# Nanobody design against a Pseudomonas antibiotic biosynthesis monooxygenase

Target, antibiotic biosynthesis monooxygenase from Pseudomonas: MSINAVSTLEIEWTKGIDAELAVGIRNSVAELQCLQGCHSYTLTESAGQSHRWLLSGYWLSEEAMDRHFASVAIEMLLISIGNSAAAVRFGSFSRRLGEQHGTR

Starting nanobody, numbered sequentially along the chain: QVQLVETGGGLVQAGGSLRLSCAASGNIEKIFAMGWYRQAPGKQRELVAAILSSGRTIYADSVQGRFTISRDNAKNAVYLQMNSLTPEDTAVYFCNAIIFRRNPNPEVYFYWGQGTQVTVSS

Predicted structure:
Amino acid sequence: MSINAVSTLEIEWTKGIDAELAVGIRNSVAELQCLQGCHSYTLTESAGQSHRWLLSGYWLSEEAMDRHFASVAIEMLLISIGNSAAAVRFGSFSRRLGEQHGTR
Amino acid sequence: QVQLVETGGGLVQAGGSLRLSCAASGNIEKIFAMGWYRQAPGKQRELVAAILSSGRTIYADSVQGRFTISRDNAKNAVYLQMNSLTPEDTAVYFCNAIIFRRNPNPEVYFYWGQGTQVTVSS
């Protein structure tokens, strides 16, 4: 099976992230990894910009990626960061030459 | 622009009840969640209750069984029924909405009301 779609959630924080919130976000990533059609889900921090984190999902299909944006797991993540986040930018990318969905 | 309008705060004796209301208006494409946070003097703002677009509800342990969140989708409004109030419930209550907007970029924003004071006297 091959990866056919990539999702991104770029989180801009309003304040520093404590250890308890960081654990909660990692637990959310673990839940997202279990969604149907998810190959992997990762968390990365911006080098040199500590107020930005990037969640990346790698999907077996565009349909699986699209469904995950409306999942309970995403809703729970958004609630959990509500005290600390300014915004979350969504991105979606598919396996096609030269095509980008207006993210970033 | 999105605006949240809160009503329903005030002074009440312990054991009493209050109902908070919050309506969202403006340029709204999708509401992921609406809910209530509270902040007592000298404390951090904490989640009290939220209702997700799926209909799932979330409550802080300290209010479970006493508080009920509900919504009116036609009005983009959320309500918090607060029963069996105690002085520990005294705080400024803030309505919160998690709202998707497509333009200029597909983003989710966290909107906050100005807060309404709830005071519970013994």

None of these binders has been made or assayed, and all structures and binding effects are predictions.

## Trial 1: I58Y+F110L

The predicted effect of I58Y+F110L on binding is strongly negative. In CDR3, F110 lies against target L78, I81, G82 and A85 through V88, where a helix gives way to a strand. Leucine keeps only V88, while Y58 in CDR2 retains isoleucine's contact with target M76. Losing the broad aromatic face is the likelier cause, though neither substitution is isolated. The starting design remains the incumbent.

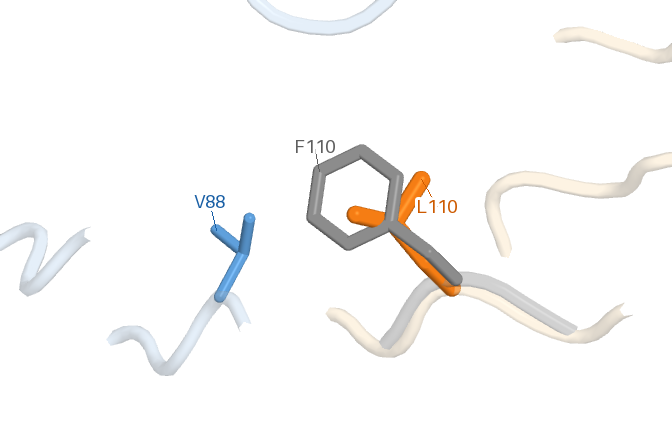
F110L near target V88, with the old binder laid onto the new pose, the old side chain gray, the new one orange and target residues blue. Throughout, dashed lines are the polar contacts of just the one model drawn; only those that persist from model to model count as bonds in the text.

## Trial 2: S54T+I58F

The binder bearing S54T+I58F underperforms the incumbent in the prediction. In CDR2, S54 only grazes target V72 and E75, and threonine grazes just E75. F58 keeps target M76 and also reaches I79. These contacts do not explain the decline, but they show that an added hydrophobic contact is no guarantee of improvement.

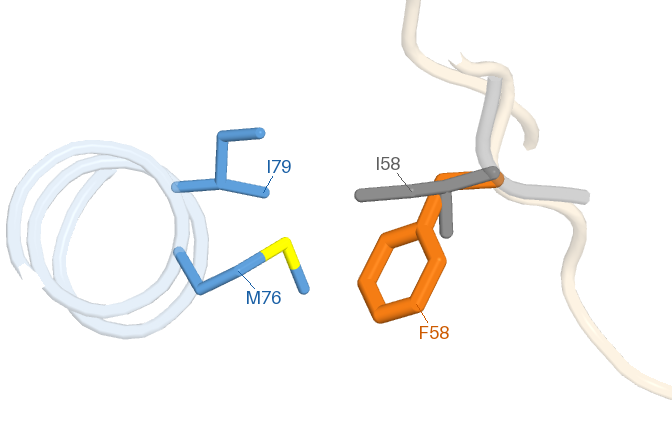
I58F beside target M76 and I79.

## Trial 3: R56I+F100V+F110I

Under R56I+F100V+F110I, predicted affinity for the target goes down sharply. I56 in CDR2 sits more firmly on target V72 than arginine does, but both CDR3 positions lose ground. V100 gives up the phenylalanine's contact with target F90, and I110 merely brushes target G82, A85 and V88. The shorter, branched side chains probably cannot span the surfaces that the rings cover.

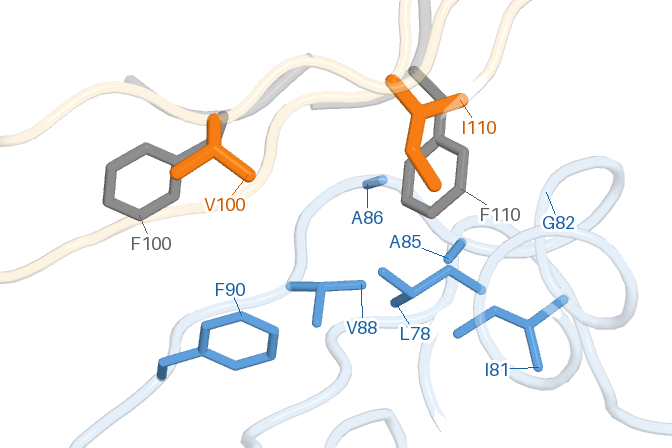
F110I and F100V with target L78, G82, A85, V88 and F90.

## Trial 4: L52G+N105T+F110G

Once L52G+N105T+F110G is made, the modelled interaction with the target is severely undermined. The variant cannot be placed reliably, so its contacts are unknown. In the incumbent, L52 in CDR2 rests on target E75 and I79, and N105 in CDR3 on target R89. The glycines remove side chains at both 52 and 110 and add backbone flexibility, which plausibly accounts for the loss.

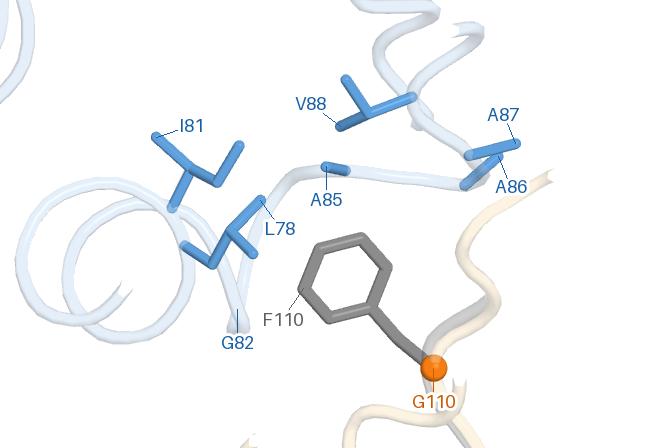
F110G laid onto the earlier design's pose, with target L78, I81, G82 and A85 through V88.

## Trial 5: L52N+Y109W+F110Y

The predicted effect of L52N+Y109W+F110Y on binding is neutral, although the pose shifts. Y110 keeps a ring against target L78, G82 and V88 and adds a hydrogen bond to the L78 backbone. N52 trades leucine's contact with target I79 for a hydrogen bond to E75. However, W109 loses the tyrosine's contact with target A87, and binder S53 stops bonding to E75. Gains and losses may cancel, and the incumbent stays.

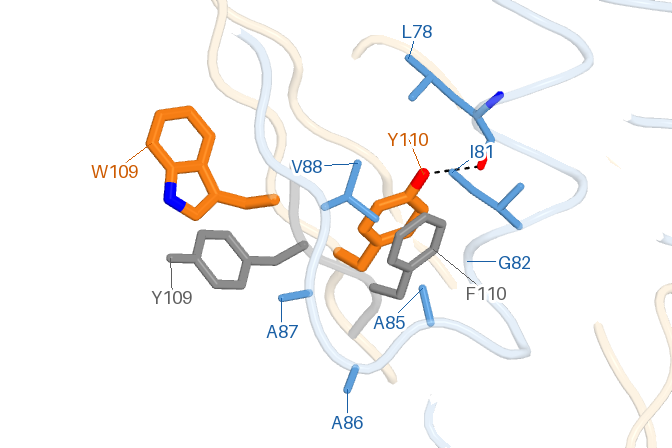
F110Y and Y109W with target L78, G82, A87 and V88.

## Trial 6: I98W+V108W

The binder bearing I98W+V108W is predicted to fall far short of the incumbent, and no dependable binding mode emerges. Both positions are in CDR3. In the incumbent, I98 lies on target L78 and I79, while V108 touches target L78 and F90 and forms a backbone hydrogen bond with V88. Two tryptophans converging on L78 probably overcrowd the interface.

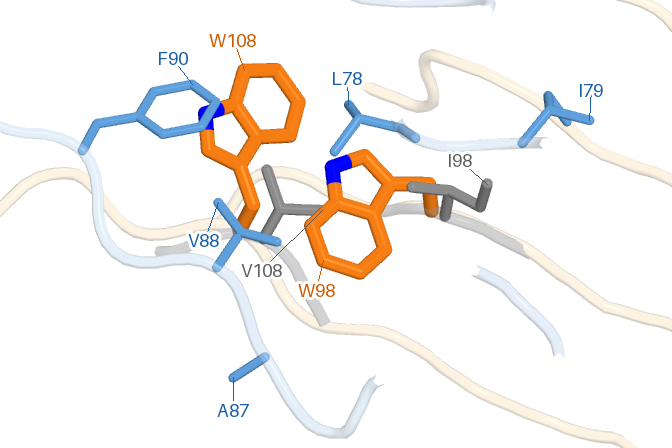
V108W and I98W laid onto the earlier design's pose, with target L78, I79, V88 and F90.

## Trial 7: L52T+S54D

Under L52T+S54D, computed affinity holds steady. T52 keeps target E75 but lets go of I79, which binder A50 now contacts, and the backbone of binder S53 gains a hydrogen bond to E75. D54 only skims target V72. Leucine thus looks dispensable at 52, perhaps because neighbouring residues compensate. Neither substitution is kept.

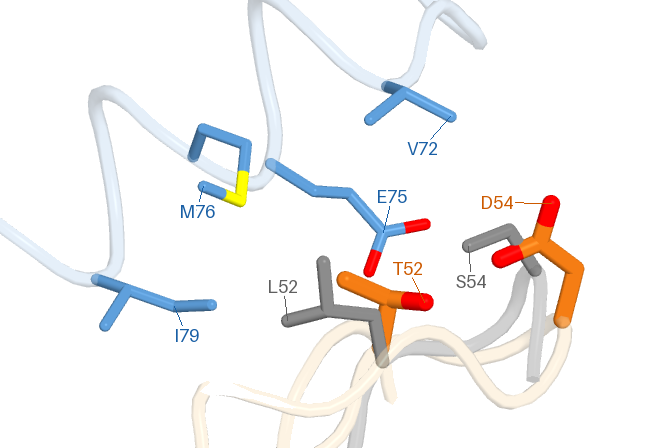
L52T and S54D with target V72, E75, M76 and I79.

## Trial 8: A33S+F110L

Once A33S+F110L is made, the predicted interaction is greatly weakened. S33 in CDR1 touches target I79 just as alanine does. L110 keeps only target G82 and V88 from the phenylalanine's patch, and binder F32 and F100 both lose target F90. F110L has now fared badly with two different partners, which points to the leucine.

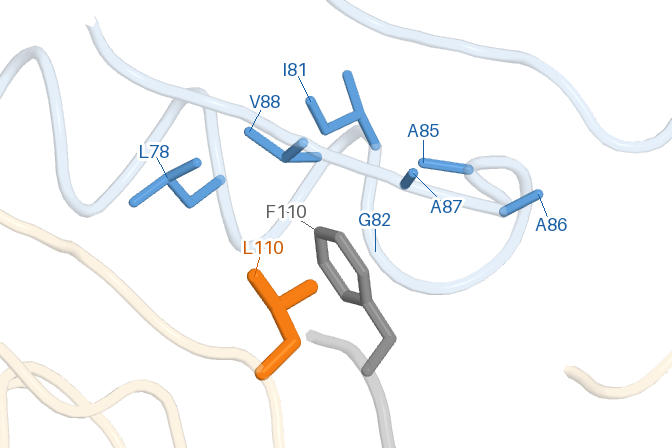
F110L with target L78, I81, G82 and A85 through V88.

## Trial 9: P106N

The computed effect of P106N on binding is neutral. Proline and asparagine at this CDR3 position both form a backbone-to-backbone hydrogen bond with target F90. A main-chain contact need not depend on the side chain, which likely explains the tolerance. The incumbent is unchanged.

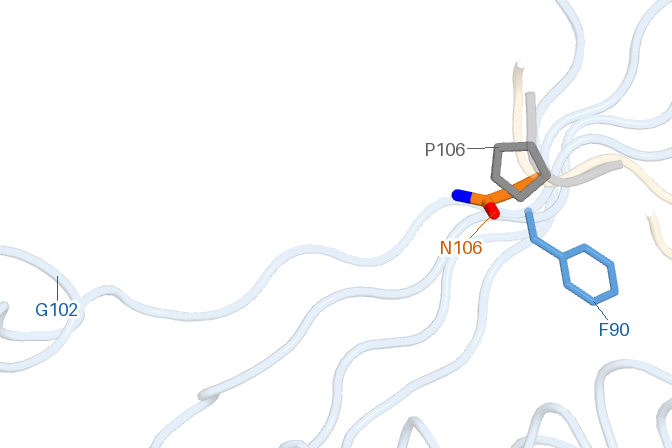
P106N with target F90 and G102.

## Trial 10: R56M+V108W+F110M

The binder bearing R56M+V108W+F110M does far worse than the incumbent in the model. M56 firms up the contact with target V72. W108 keeps target L78 and F90 and reaches F69, but loses the backbone hydrogen bond to V88. M110 holds only target L78 and G82, and binder F32 loses L78 and F90. Extra bulk at 108 may displace its neighbours, while flexible methionine seems a poor substitute for a ring.

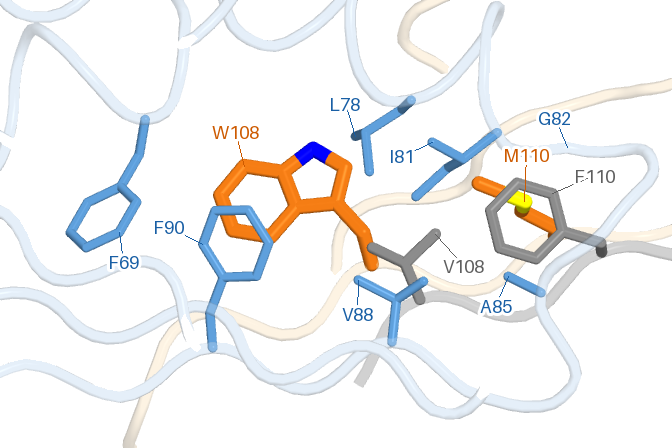
F110M and V108W with target F69, L78, G82, V88 and F90.

## Trial 11: L52H

Under L52H, predicted affinity goes down. Histidine stays against target E75 without hydrogen bonding to it and loses I79. New contacts elsewhere, including binder A50 with I79, do not make up the difference. Threonine and asparagine also give up I79 in variants that hold level, so the trouble may be the fit of the bulkier, rigid ring.

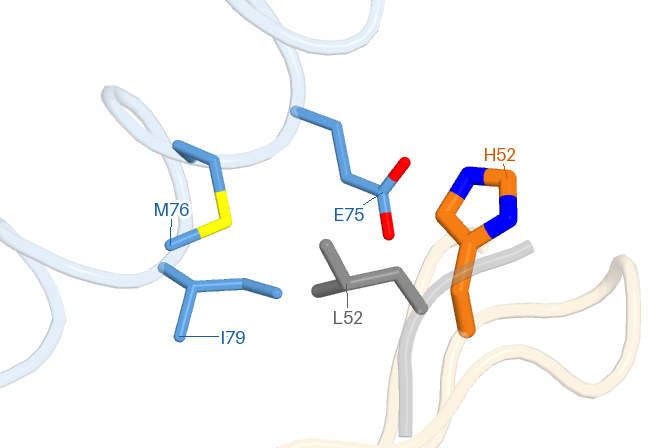
L52H with target E75, M76 and I79.

## Trial 12: S54R+N105D+F110E

Once S54R+N105D+F110E is made, the modelled interaction is badly undermined, and the binder's placement becomes uncertain. In the incumbent's pose, R54 would lie near target E75 and D105 near target R89, both complementary pairings. E110, however, would put a carboxylate on a largely nonpolar patch. That cost may dominate, though no contacts are available to confirm it.

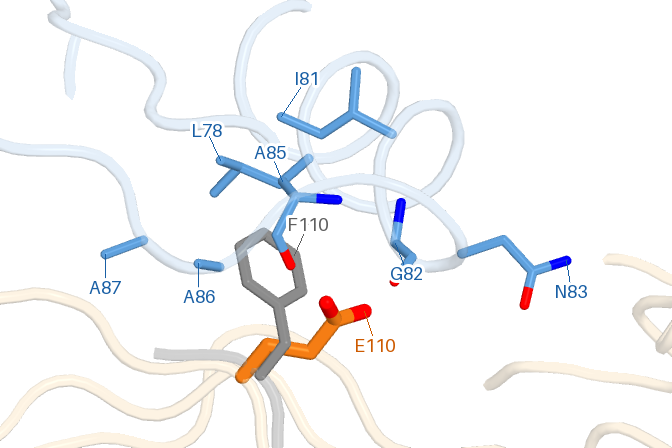
F110E laid onto the earlier design's pose, with target L78, I81, G82, N83 and A85 through A87.

## Trial 13: V108I

The predicted effect of V108I on binding is negative. Isoleucine keeps the backbone hydrogen bond to target V88 and the contact with F90 but loses L78. Binder F32 and F100 also lose F90, and binder N105 loses target R89. Even one extra carbon appears to disturb the surrounding residues, suggesting that space at 108 is tight.

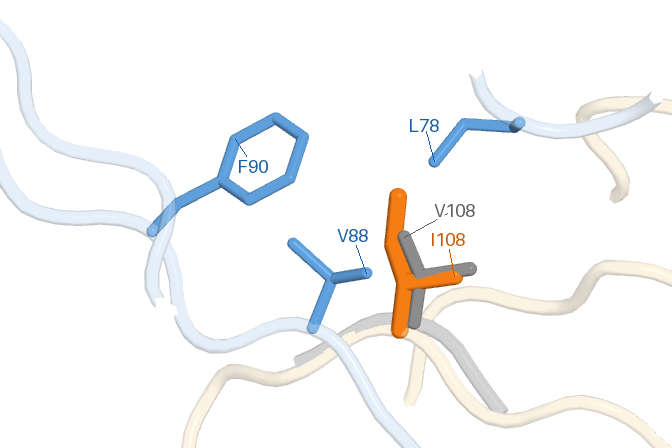
V108I with target L78, V88 and F90.

## Trial 14: F32Y+L52N+S54D

The binder bearing F32Y+L52N+S54D is predicted to perform like the incumbent. Y32 in CDR1 retains target L78 and F90, touches E75 and adds a hydrogen bond to the F69 backbone. N52 again bonds to target E75, but D54 brings a like charge close to that glutamate. Repulsion may offset the new bonds, and the substitutions are not kept.

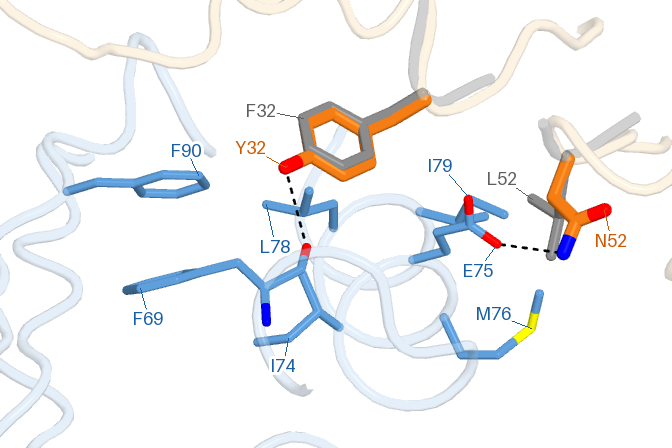
F32Y and L52N with target F69, E75, L78, I79 and F90.

## Trial 15: L52S+P106N

Under L52S+P106N, predicted affinity goes up. S52 gives up target I79 and hydrogen bonds to E75, as does the backbone of binder S54. Binder A50 takes over I79, binder R56 settles against target V72, and N106 preserves the backbone bond to target F90. Since P106N alone is neutral, L52S is the likelier source of the gain, perhaps because a small hydroxyl side chain lets CDR2 close around E75. This design becomes the incumbent.

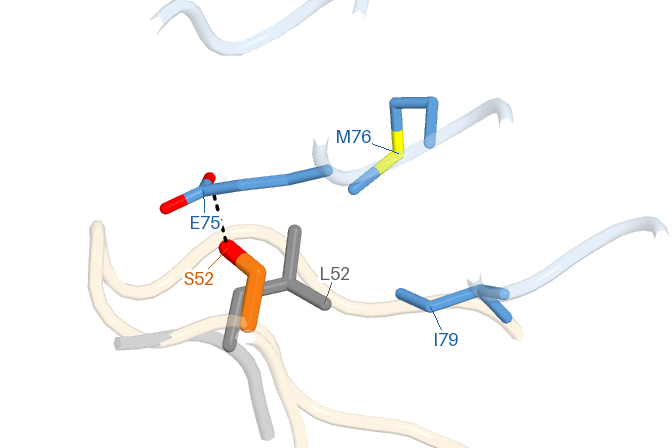
L52S with target E75, M76 and I79.

## Trial 16: F110V

Once F110V is made, the computed interaction is sharply weakened. In the new incumbent, F110 lies against target I81, G82, A85 and V88, whereas valine makes only glancing contact with G82, A85 and A86. This single substitution isolates position 110. Hydrophobicity alone is apparently insufficient, and the patch seems to need the reach and flat face of a ring.

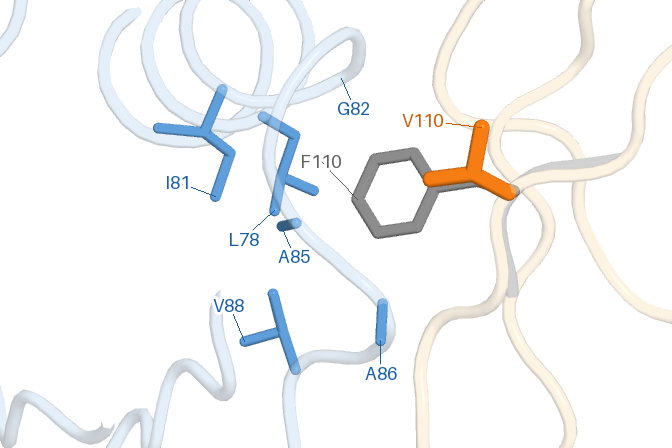
F110V with target I81, G82, A85, A86 and V88.

## Trial 17: F32Q+I98T+F110L

The predicted effect of F32Q+I98T+F110L on binding is strongly negative, and the modelled complex is too uncertain to interpret. In the incumbent, F32 covers target I74, L78 and F90, and I98 covers target L78 and I79. Making both polar while removing the ring at 110 probably strips away much of the hydrophobic core of the interface.

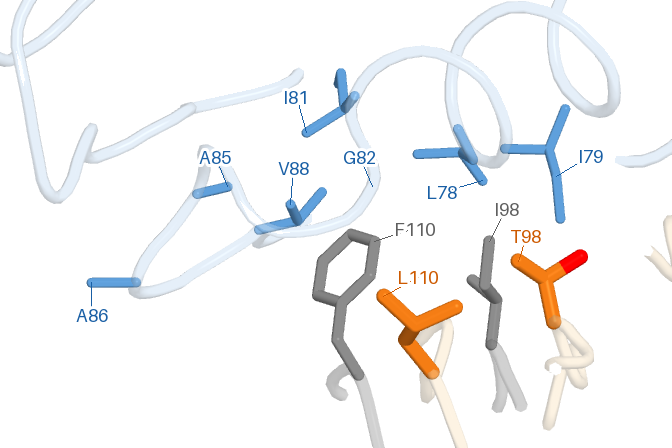
F110L and I98T with target L78, I79, I81, G82, A85 and V88.

## Trial 18: S53A+V108A+F110Y

The binder bearing S53A+V108A+F110Y outperforms the incumbent in the prediction. Y110 lies across target L78, G82, A85, A86 and A87, hydrogen bonds to the L78 backbone, and pairs its own backbone with A86. A108 loses target L78 but keeps F90 and the backbone bond to V88. A53 gives up serine's hydrogen bond to target E75. Alanine at 108 may leave room for the tyrosine to settle, which would fit the neutral result in trial 5, but no substitution is isolated. All three enter the incumbent.

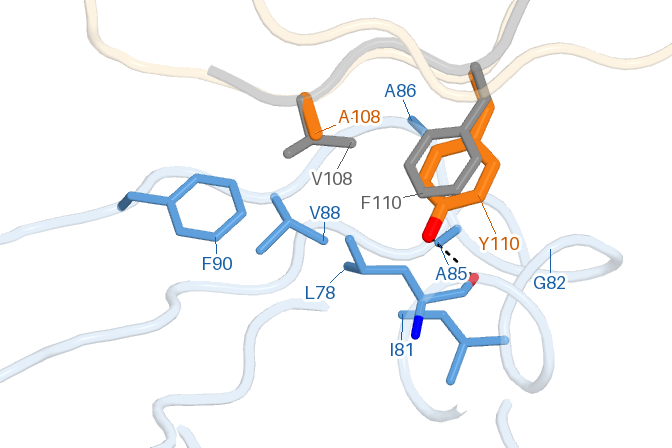
F110Y and V108A with target L78, G82, A85, A86, V88 and F90.

## Trial 19: Y109R

Under Y109R, predicted affinity goes up. Tyrosine rests on target A87, whereas arginine only lightly touches target E12, A86 and A87. Binder N106 also gains a further hydrogen bond to the backbone of target F90. Attraction between arginine and the acidic E12 may contribute, though no salt bridge is seen and the contacts explain the gain only in part. Y109R is carried forward.

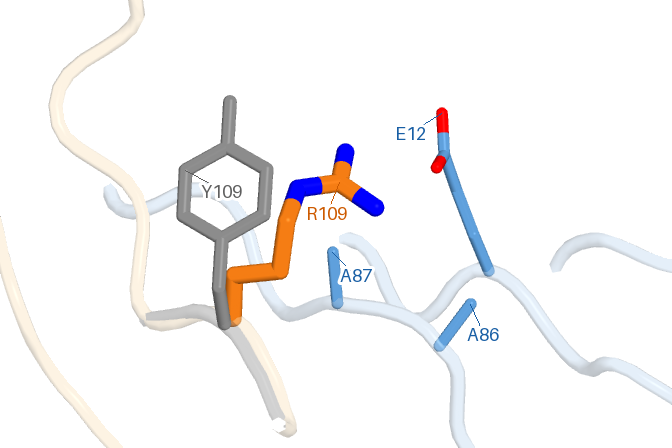
Y109R with target E12, A86 and A87.

## What the target wants from a binder

The best design carries L52S+S53A+P106N+V108A+Y109R+F110Y. It is predicted to bind far better than the starting nanobody, with a confidently modelled interface.

Final sequence: QVQLVETGGGLVQAGGSLRLSCAASGNIEKIFAMGWYRQAPGKQRELVAAISASGRTIYADSVQGRFTISRDNAKNAVYLQMNSLTPEDTAVYFCNAIIFRRNPNNEARYYWGQGTQVTVSS

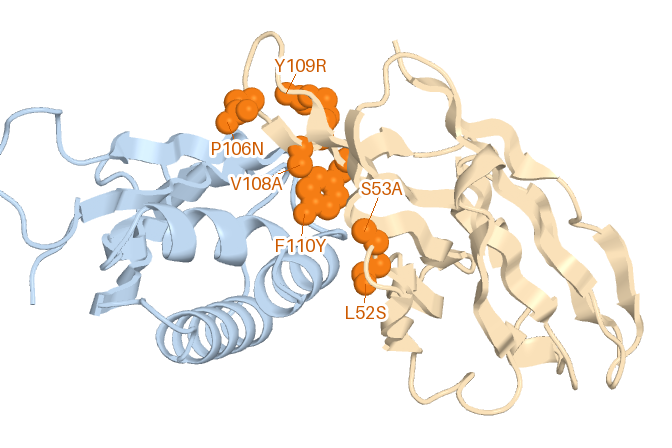
The whole final complex, with the target pale blue, the binder pale orange and the side chains that differ from the start as orange spheres.

The predictions favor an aromatic ring at binder position 110, covering the target's helix-to-strand turn from L78 to A87. Tyrosine also offers a hydrogen bond to the L78 backbone. Every variant with a nonaromatic residue here fares far worse.

Along the target strand from A86 to F90, they favor backbone hydrogen bonds from binder positions 106, 108 and 110. Position 108 suits a small side chain such as alanine or valine, 106 accepts proline or asparagine, and 109 does better with arginine than tyrosine, near target E12.

On the target helix, they favor a small polar residue at binder position 52, with serine bonding to E75 alongside binder S54. The best design also retains hydrophobic cover from binder F32, A33, A50, I58, I98 and F100 over target M76, L78, I79 and F90, while framework Y37 and R45 engage target N83. Evidence for these supporting positions is weaker, since none is varied alone.

The predictions argue against removing the ring at binder position 110, enlarging 108 or placing histidine at 52. More tentatively, they discourage polar replacements at both 32 and 98, tryptophan at 98 and an aromatic residue at 58.